The target is a thioesterase from Shouchella, and the binder is a 92-residue minibinder.

Target sequence: MKVPAYINEISAWEDSFTFFVPIKVRFSETDAFGHVNNTSAFIYFEHARLEFFESCGLMEDWAAISNDAIVVTADLQCNYVAQIQYGDTLQVGVKVDKIGHSSLDIHYVAKRNTDICLTGRGTVVQVDKQTGKALPFSEKVLAKLACKKTT

Starting binder sequence: GKLLSIEEIEDIIADAIESAFKEADDSGADSDSYTDFVNDALNDQLGNNYFEISDNFLLQVDVKVKVDFDEDGKVASMTIKVKWKLIKKPKQ

Predicted structure:
């Protein structure tokens, strides 16, 4: 496959994922021939990202009503490597590739068994909802992002 | 009520994107015009792009899609870019 620009070396990149979410392909996510719609990939990435944040304890920091911060998606990219079908179970990997001052560059892989079906990346940004400005991550949030979990 | 979470707004955007791709596919748009067709359909479906997120704030959202095709005419990648702005409601 042609390696996307955000992947330096595919084998090392693939091996760097330690957090995976199993996702079973639903019939409503497929076309008349049972092939997964291209837009379904973003649903898989979003689901896995939220599970990752929950596993780190970050949902309490970003979902609490009293917080002055919100976290929004700035972009999301998917590269299509192999076709996915109804009945497939995917392992969707999530990793934080880069931690900025108020942003995360997140990478995704969707695998069927040992085969890469999708790769992806996206940026999320923490924003102060009173000023509309980017809000640097607190030491508490940074500590949670450093927590490593094996699924 | 009518107040929406960020997650609900992202779901609305995802549904609009899916519908826009279906419209582009149904139109027979070729690879050269596909991205423009999708973005035009997306803009029509999202309308004003304003969402109520609290008593005091609106979220304005601008969404653009880019689709790249491989040499066989199949979709090789898709990129979604979202620009948002928090708008303080006037006090009335």
């Amino acid at each position: 496959m042609k390696v996307p620009a955000y992947i330096n070396e595919i084998s090392a990149w693939e091996d760097s994922f330690t957090f995976f979410v199993p996702i079973k392909v639903r019939f409503s996510e497929t076309d008349a021939f049972g092939h997964v719609n291209n837009t379904s990939a973003f649903i898989y990435f979003e689901h896995a990202r939220l599970e990752f944040f929950e596993s780190c304890g970050l949902m309490e920091d970003w979902a609490a009503i009293s917080n002055d911060a919100i976290v929004v998606t700035a972009d999301l990219q998917c590269n299509y490597v192999a076709q996915i079908q109804y009945g497939d179970t995917l392992q969707v990997g999530v990793k934080v590739d880069k931690i900025g001052h108020s942003s995360l560059d997140i990478h995704y892989v969707a695998k069927r068994n040992t085969d890469i079906c999708l790769t992806g990346r996206g940026t999320v940004v923490q924003v102060d909802k009173q000023t509309g400005k980017a809000l640097p991550f607190s030491e508490k949030v940074l500590a949670k992002l450093a927590c490593k979990k094996t699924t | 009520g009518k107040l929406l979470s960020i997650e609900e707004i992202e779901d609305i955007i995802a549904d609009a994107i899916e519908s826009a791709f279906k419209e582009a596919d149904d139109s027979g748009a070729d690879s050269d015009s596909y991205t423009d067709f999708v973005n035009d359909a997306l803009n029509d479906q999202l309308g004003n792009n304003y969402f109520e997120i609290s008593d005091n704030f609106l979220l304005q959202v601008d969404v653009k899609v880019k689709v790249d095709f491989d040499e066989d005419g199949k979709v090789a990648s898709m990129t979604i870019k979202v620009k948002w702005k928090l708008i303080k409601k006037p006090k009335q």

Every structure and every effect described here is computed, and no experiment has confirmed any of them.

### Mutant 1: V75L

I need a binder at least as good as the best design so far. Does the V75L mutant clear that bar? V75 sits in the binder's loop just before strand 3, where its small greasy side chain rests against the target's Y80.

Prediction: Yes, it is expected to match it. L75 still packs on the target's Y80 and also reaches N38, while the binder's I6 picks up a contact with the target's I70. The likely reason for so little change is that one aliphatic side chain replaces another and the main contact stays. The best design so far keeps V75.

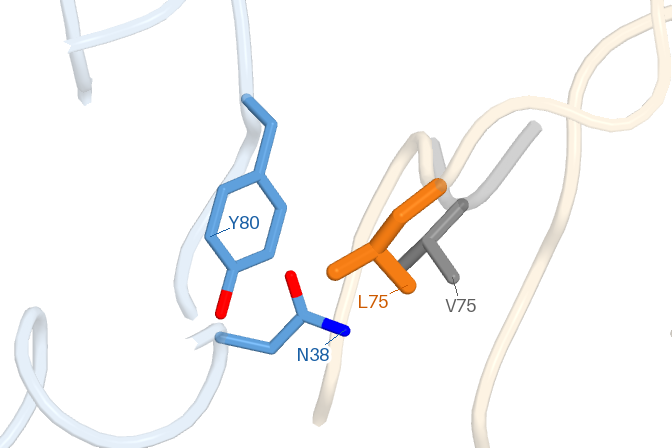
Close-up of V75L near the target's N38 and Y80, with the old side chain in gray, the new one in orange and the target's residues in blue. The close-ups each come from a single predicted structure, whose polar contacts are dashed; some don't hold up in repeat predictions, and the text doesn't count them.

### Mutant 2: F57Y/L86F

After F57Y/L86F, how well does this binder bind? F57, on strand 2, only grazes the target's K129 and Q130. L86, near the end of strand 3, packs against K129.

Prediction: Probably better than before. Y57 now packs on the target's Q130 and T131, and F86 spreads over V127, K129 and G132. The binder's I6 also touches I70. A plausible reason is size: the ring of F86 can cover more surface than leucine did. The mutations arrive together, though, so neither can claim the gain alone. Both carry forward, and the best design so far now has Y57 and F86.

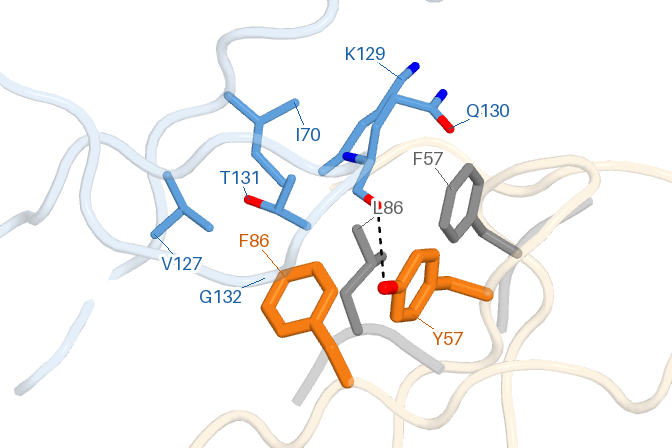
Close-up of L86F and F57Y beside the target's I70, V127, K129, Q130, T131 and G132.

### Mutant 3: I80V

I'm worried I80V might wreck binding. Should I be? I80 lies in the middle of strand 3. Its side chain packs on the target's F42, and its backbone hydrogen-bonds with L76.

Prediction: No, it should leave binding about where it was. V80 keeps both the F42 contact and the backbone hydrogen bond. Elsewhere, the binder's E10 forms a salt bridge with the target's R49, and N56 hydrogen-bonds to Q130. Valine is only slightly smaller than isoleucine and just as greasy, which probably explains the small effect. I80 stays in the best design so far.

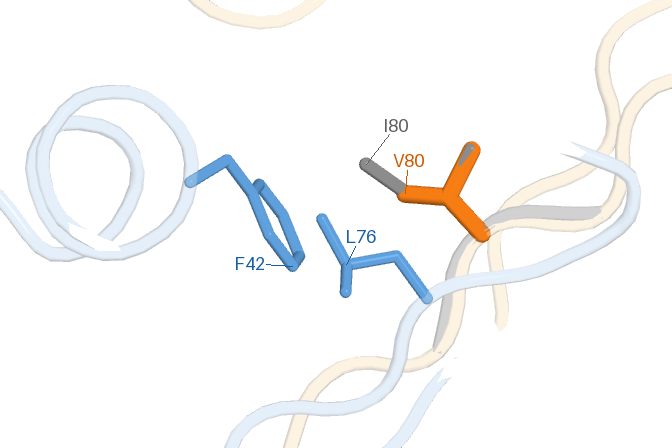
Close-up of I80V facing the target's F42 and L76.

### Mutant 4: E18A/I53M

What's the likely effect of E18A/I53M? E18, on helix 1, makes only a glancing contact with the target's T39. I53, on strand 1, has an equally slight brush with K129.

Prediction: Likely no real change. A18 still just grazes T39, while M53 now packs on the target's I70. Since neither original side chain does much at the interface, there is probably little to lose by replacing them. The new M53 contact brings no expected gain either. E18 and I53 both stay.

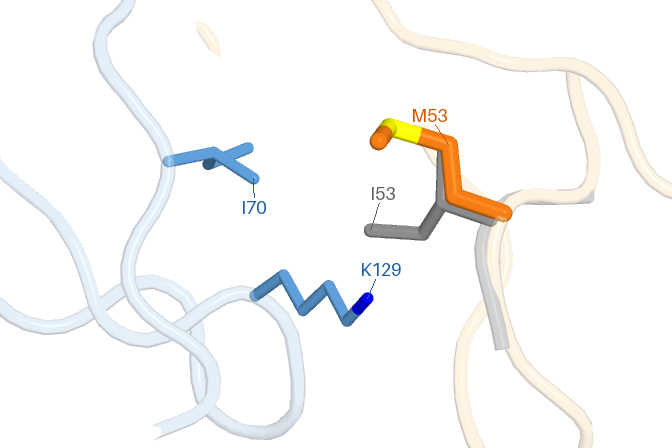
Close-up of I53M near the target's I70 and K129.

### Mutant 5: E7Q/F51Y

Is the E7Q/F51Y mutant worth pursuing for binding? E7 is near the start of helix 1 and F51 is on strand 1. Neither has a steady contact with the target.

Prediction: Yes, it is expected to bind better. Q7 now lightly touches the target's E46 and L50. Y51 still touches nothing on the target, and the side chain of Y57 gains a hydrogen bond to the backbone of T131. One possible reason is charge: glutamine is neutral, so it removes a negative charge from the neighborhood of the acidic E46. The share due to F51Y remains unknown. Both mutations carry forward, so the best design so far now has Q7 and Y51 as well as Y57 and F86.

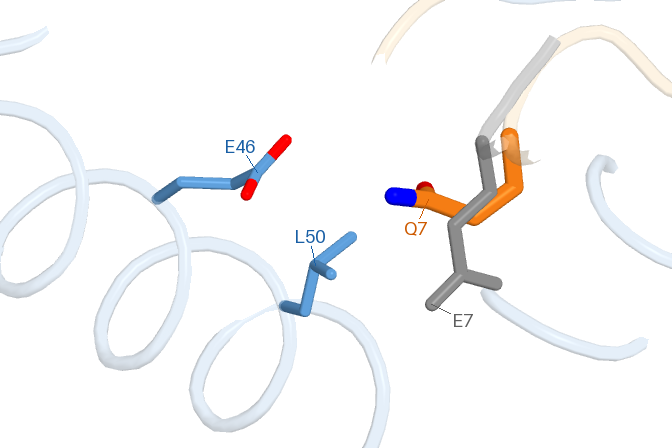
Close-up of E7Q near the target's E46 and L50.

### Mutant 6: E18Y/V82F

Any binding benefit from E18Y/V82F? E18 still only skims the target's T39. V82, on strand 3, is held to the target by a backbone hydrogen bond with A74.

Prediction: No benefit, no harm. F82 keeps that hydrogen bond and adds packing on the target's T73, A74 and D75. Y18 merely grazes N37 and T39. The binder's Q7 also packs on L50, and its I53 on I70 and K129. On paper this is a richer interface, and the contacts don't explain why no gain is expected. E18 and V82 stay.

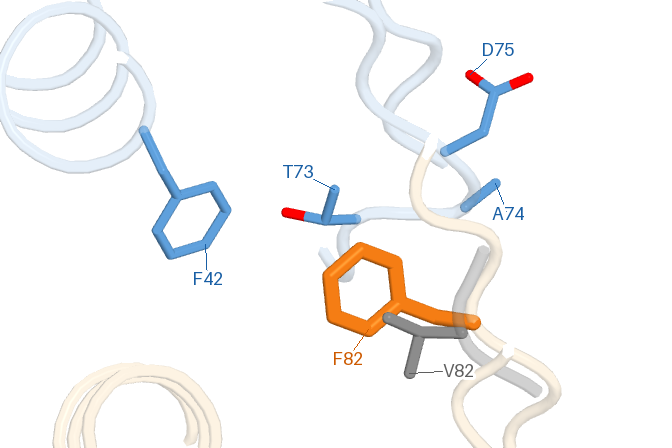
Close-up of V82F beside the target's F42, T73, A74 and D75.

### Mutant 7: Y57L

I need a binder at least as good as the best design so far. Does the Y57L mutant clear that bar? Y57 packs on the target's Q130 and T131, and its side chain hydrogen-bonds to the backbone of T131.

Prediction: Yes, it should match it. L57 still packs on both Q130 and T131 but cannot make the hydrogen bond, because leucine has no polar group in its side chain. The inference is that this hydrogen bond contributes little to the predicted binding. Y57 stays in the best design so far.

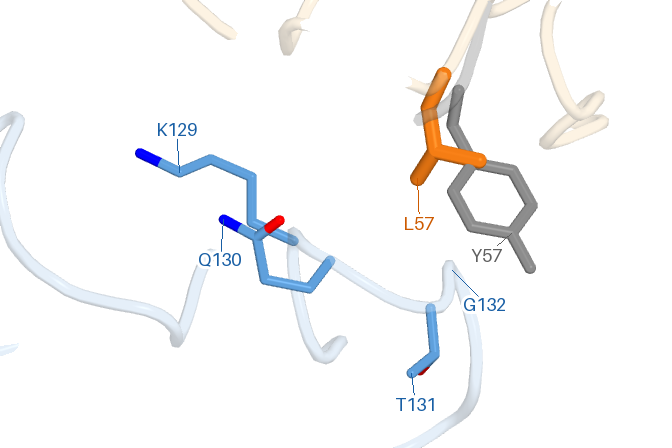
Close-up of Y57L at the target's K129, Q130, T131 and G132.

### Mutant 8: E18L/A76F

After E18L/A76F, how well does this binder bind? E18 barely meets the target's T39. A76, at the start of strand 3, shares a backbone hydrogen bond with the target's Y80, and its small side chain adds no packing.

Prediction: Probably less well than before. L18 now packs on T39, and F76 keeps the backbone hydrogen bond, but the large new ring finds no packing partner on the target. A bulky greasy group with nothing to cover may be a cost, though the contacts show no direct damage and the mutations are not separated. The best design so far keeps E18 and A76.

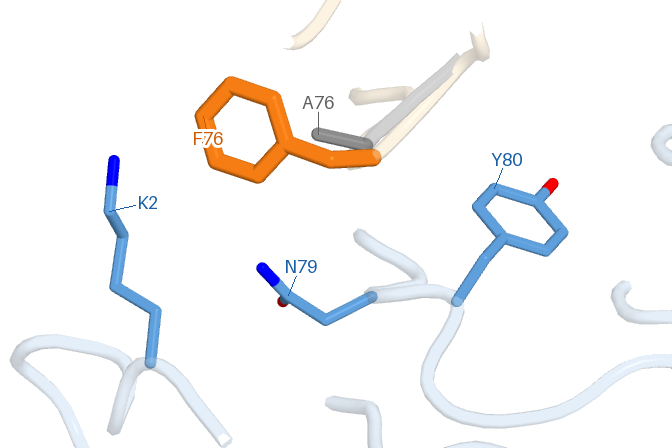
Close-up of A76F near the target's K2, N79 and Y80.

### Mutant 9: F21H/V82Y

I'm worried F21H/V82Y might wreck binding. Should I be? F21, on helix 1, packs on the target's T39. V82 has its backbone hydrogen bond with A74.

Prediction: No, binding is expected to hold steady. H21 still packs on T39. Y82 keeps the backbone hydrogen bond and packs on T73, A74 and D75, much as F82 did. The binder's M78 loses a contact with T39. Histidine is still a flat ring, which may be why it can stand in for phenylalanine here. F21 and V82 stay.

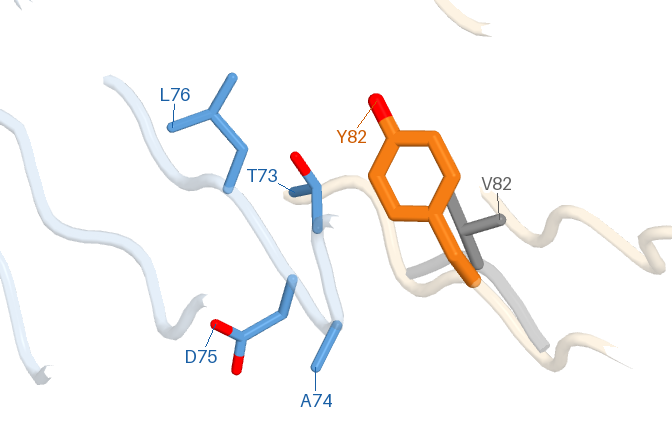
Close-up of V82Y beside the target's T73, A74, D75 and L76.

### Mutant 10: V82I

What's the likely effect of V82I? This mutation stands alone, at the strand 3 position whose backbone pairs with the target's A74.

Prediction: Likely no real change. I82 keeps the backbone hydrogen bond and adds packing on the target's T73. Like the aromatic side chains tried here, it gains contact without an expected gain in binding. Perhaps the backbone hydrogen bond, which all these variants keep, matters more than the side chain. V82 stays.

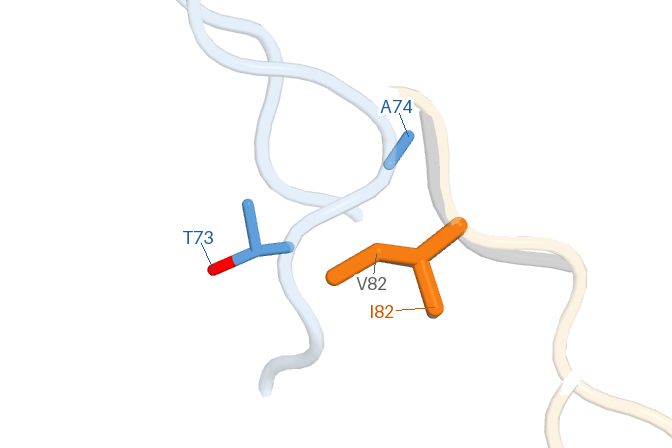
Close-up of V82I near the target's T73 and A74.

### Mutant 11: I80Y

Is the I80Y mutant worth pursuing for binding? I80 packs on the target's F42 and makes a backbone hydrogen bond with L76.

Prediction: Yes, it is expected to bind better. The binder's new Y80 keeps the hydrogen bond and packs on F42, T73 and L76. Nearby, the binder's I17 now packs on F42 and its K81 on D75. The larger aromatic side chain probably helps by covering more of the target, whereas the smaller valine only held the original contact. As the only mutation here, I80Y can take the credit. It carries forward, joining Q7, Y51, Y57 and F86.

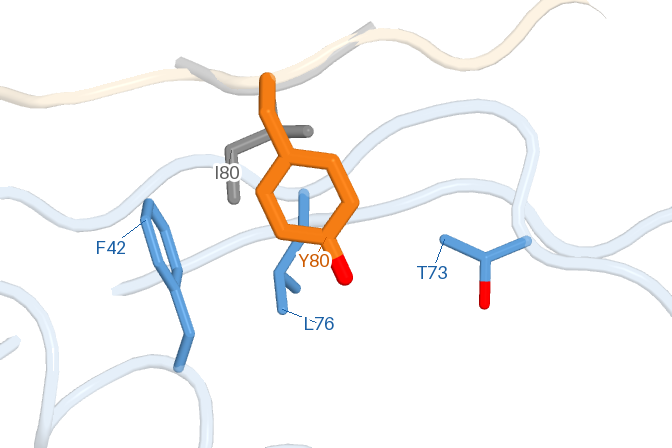
Close-up of I80Y against the target's F42, T73 and L76.

### Mutant 12: D30S/V75I

Any binding benefit from D30S/V75I? D30 is in a loop with no steady contact with the target. V75 packs on the target's Y80.

Prediction: No benefit, no harm. S30 remains out of contact, and I75 packs on the target's Y80 just as valine did. Like leucine before it, isoleucine is another aliphatic side chain doing the same job, which likely explains the result. D30 and V75 stay.

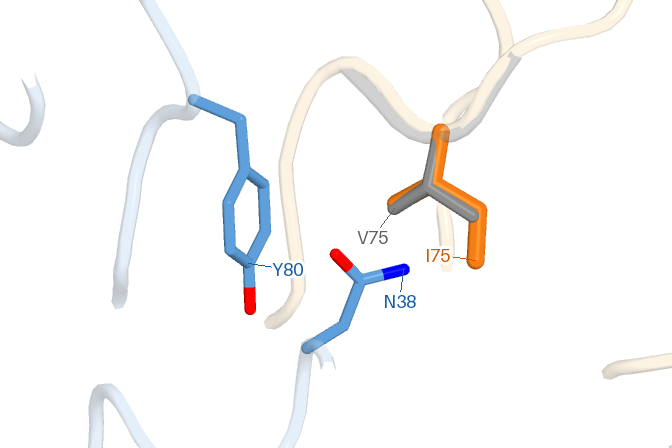
Close-up of V75I near the target's N38 and Y80.

### Mutant 13: E18A/A76I

I need a binder at least as good as the best design so far. Does the E18A/A76I mutant clear that bar? E18 grazes the target's T39, and A76 offers a backbone hydrogen bond to the target's Y80.

Prediction: Yes, it is expected to match it. A18 still grazes T39, and I76 keeps the backbone hydrogen bond without adding any packing. With the contacts unchanged, there is little reason to expect a shift. E18 and A76 stay.

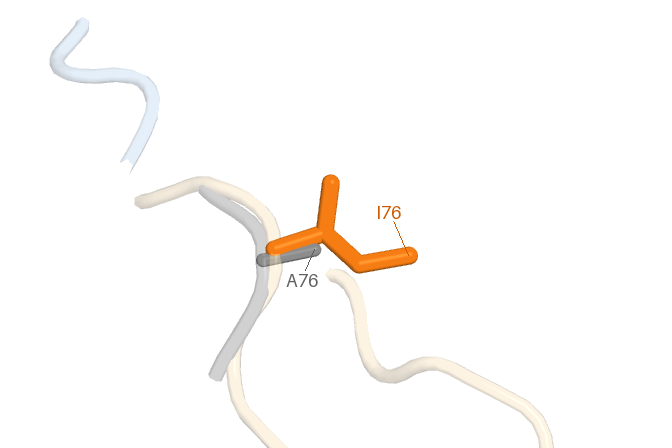
Close-up of A76I, where no target residue is close enough to be drawn.

### Mutant 14: S27A/V82I

After S27A/V82I, how well does this binder bind? S27, on helix 1, has no steady contact with the target. V82 pairs through its backbone with A74, now beside the binder's Y80.

Prediction: Probably about as well as before. A27 stays out of contact, while I82 packs on T73 and keeps the backbone hydrogen bond. In exchange, the binder's Y80 loses its contact with T73, and N56 loses a hydrogen bond to Q130. The gain and losses may roughly offset each other. S27 and V82 stay.

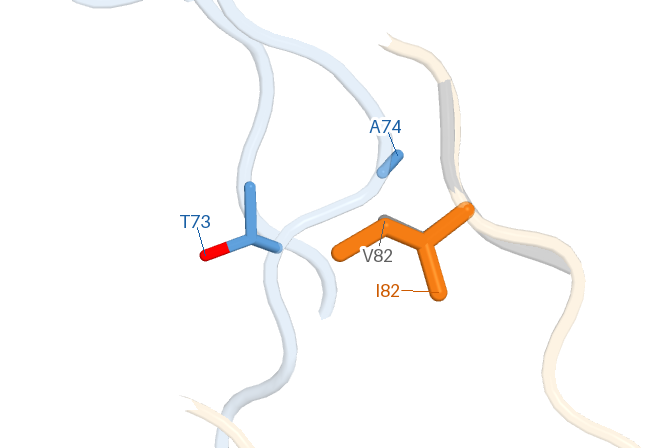
Close-up of V82I near the target's T73 and A74.

### Mutant 15: Y57R/T79I

I'm worried Y57R/T79I might wreck binding. Should I be? Y57 packs on the target's Q130 and T131. T79, on strand 3, packs on Q77.

Prediction: No, it seems to leave binding alone. R57 packs on Q130 and its side chain hydrogen-bonds to that residue's backbone, but it no longer packs on T131. I79 still packs on Q77, and N56 loses its hydrogen bond to Q130. Long side chains of different character can evidently engage this loop, which may explain the tolerance. Y57 and T79 stay.

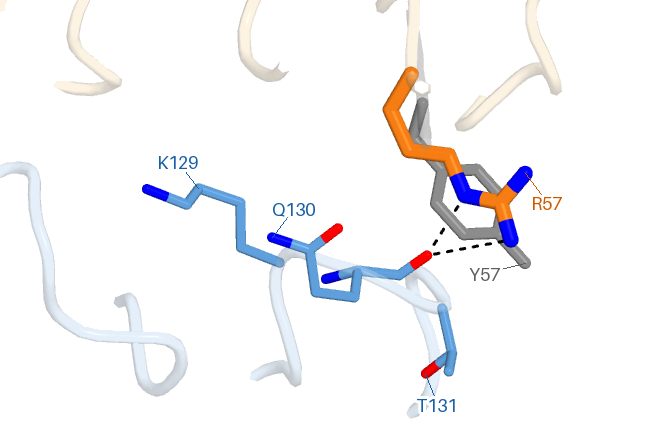
Close-up of Y57R at the target's K129, Q130 and T131.

### The overall best design

The overall best is the I80Y mutant, which carries E7Q, F51Y, F57Y, I80Y and L86F. It is predicted to bind far better than the starting design.

Final binder sequence: GKLLSIQEIEDIIADAIESAFKEADDSGADSDSYTDFVNDALNDQLGNNYYEISDNYLLQVDVKVKVDFDEDGKVASMTYKVKWKFIKKPKQ

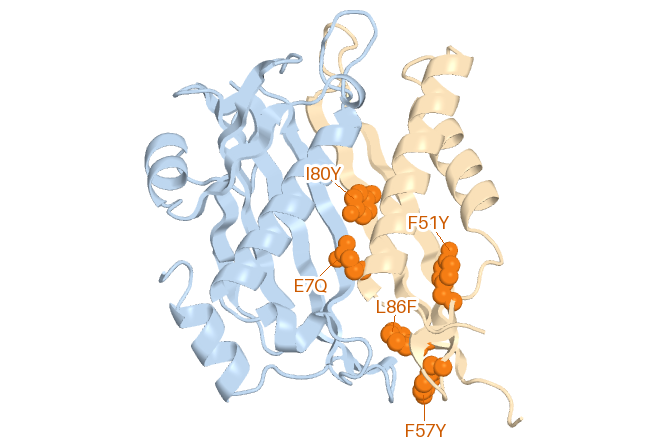
The whole final complex, with the target in pale blue, the binder in pale orange and the side chains that differ from the start as orange spheres.

### What this target wants from a binder

The predictions favor a binder whose strand 3 runs along the target strand from A74 to Y80, joined by backbone hydrogen bonds from positions 76, 78, 80 and 82. Position 80 is the clearest lesson: a large aromatic side chain, tyrosine, is favored over isoleucine or valine because it reaches F42, T73 and L76 together. M78 packs nearby on N38, T39, F42 and Y80 of the target, but no replacement was tried there.

At position 86, phenylalanine suits the patch formed by I70, V127 and G132. Its gain came together with F57Y, so its own share is uncertain. Position 57 tolerates tyrosine, leucine or arginine against the Q130 and T131 loop. Position 75 needs only a modest aliphatic group against the target's Y80.

On helix 1, neutral glutamine at position 7 looks suitable near E46, though F51Y came with it. E10 and D11 still place negative charge close to E46, so neutral replacements there are a reasonable idea that remains untested. F21 packs on T39, and histidine seems able to do the same.

What to avoid is less certain. Phenylalanine at position 76 came with a predicted loss, but alongside E18L; isoleucine there, paired with E18A, was neutral. Keeping 76 small is the cautious choice. Position 82 carries a broader warning: larger side chains added contacts in every variant, yet none was expected to improve binding. More contact is not, by itself, a better design.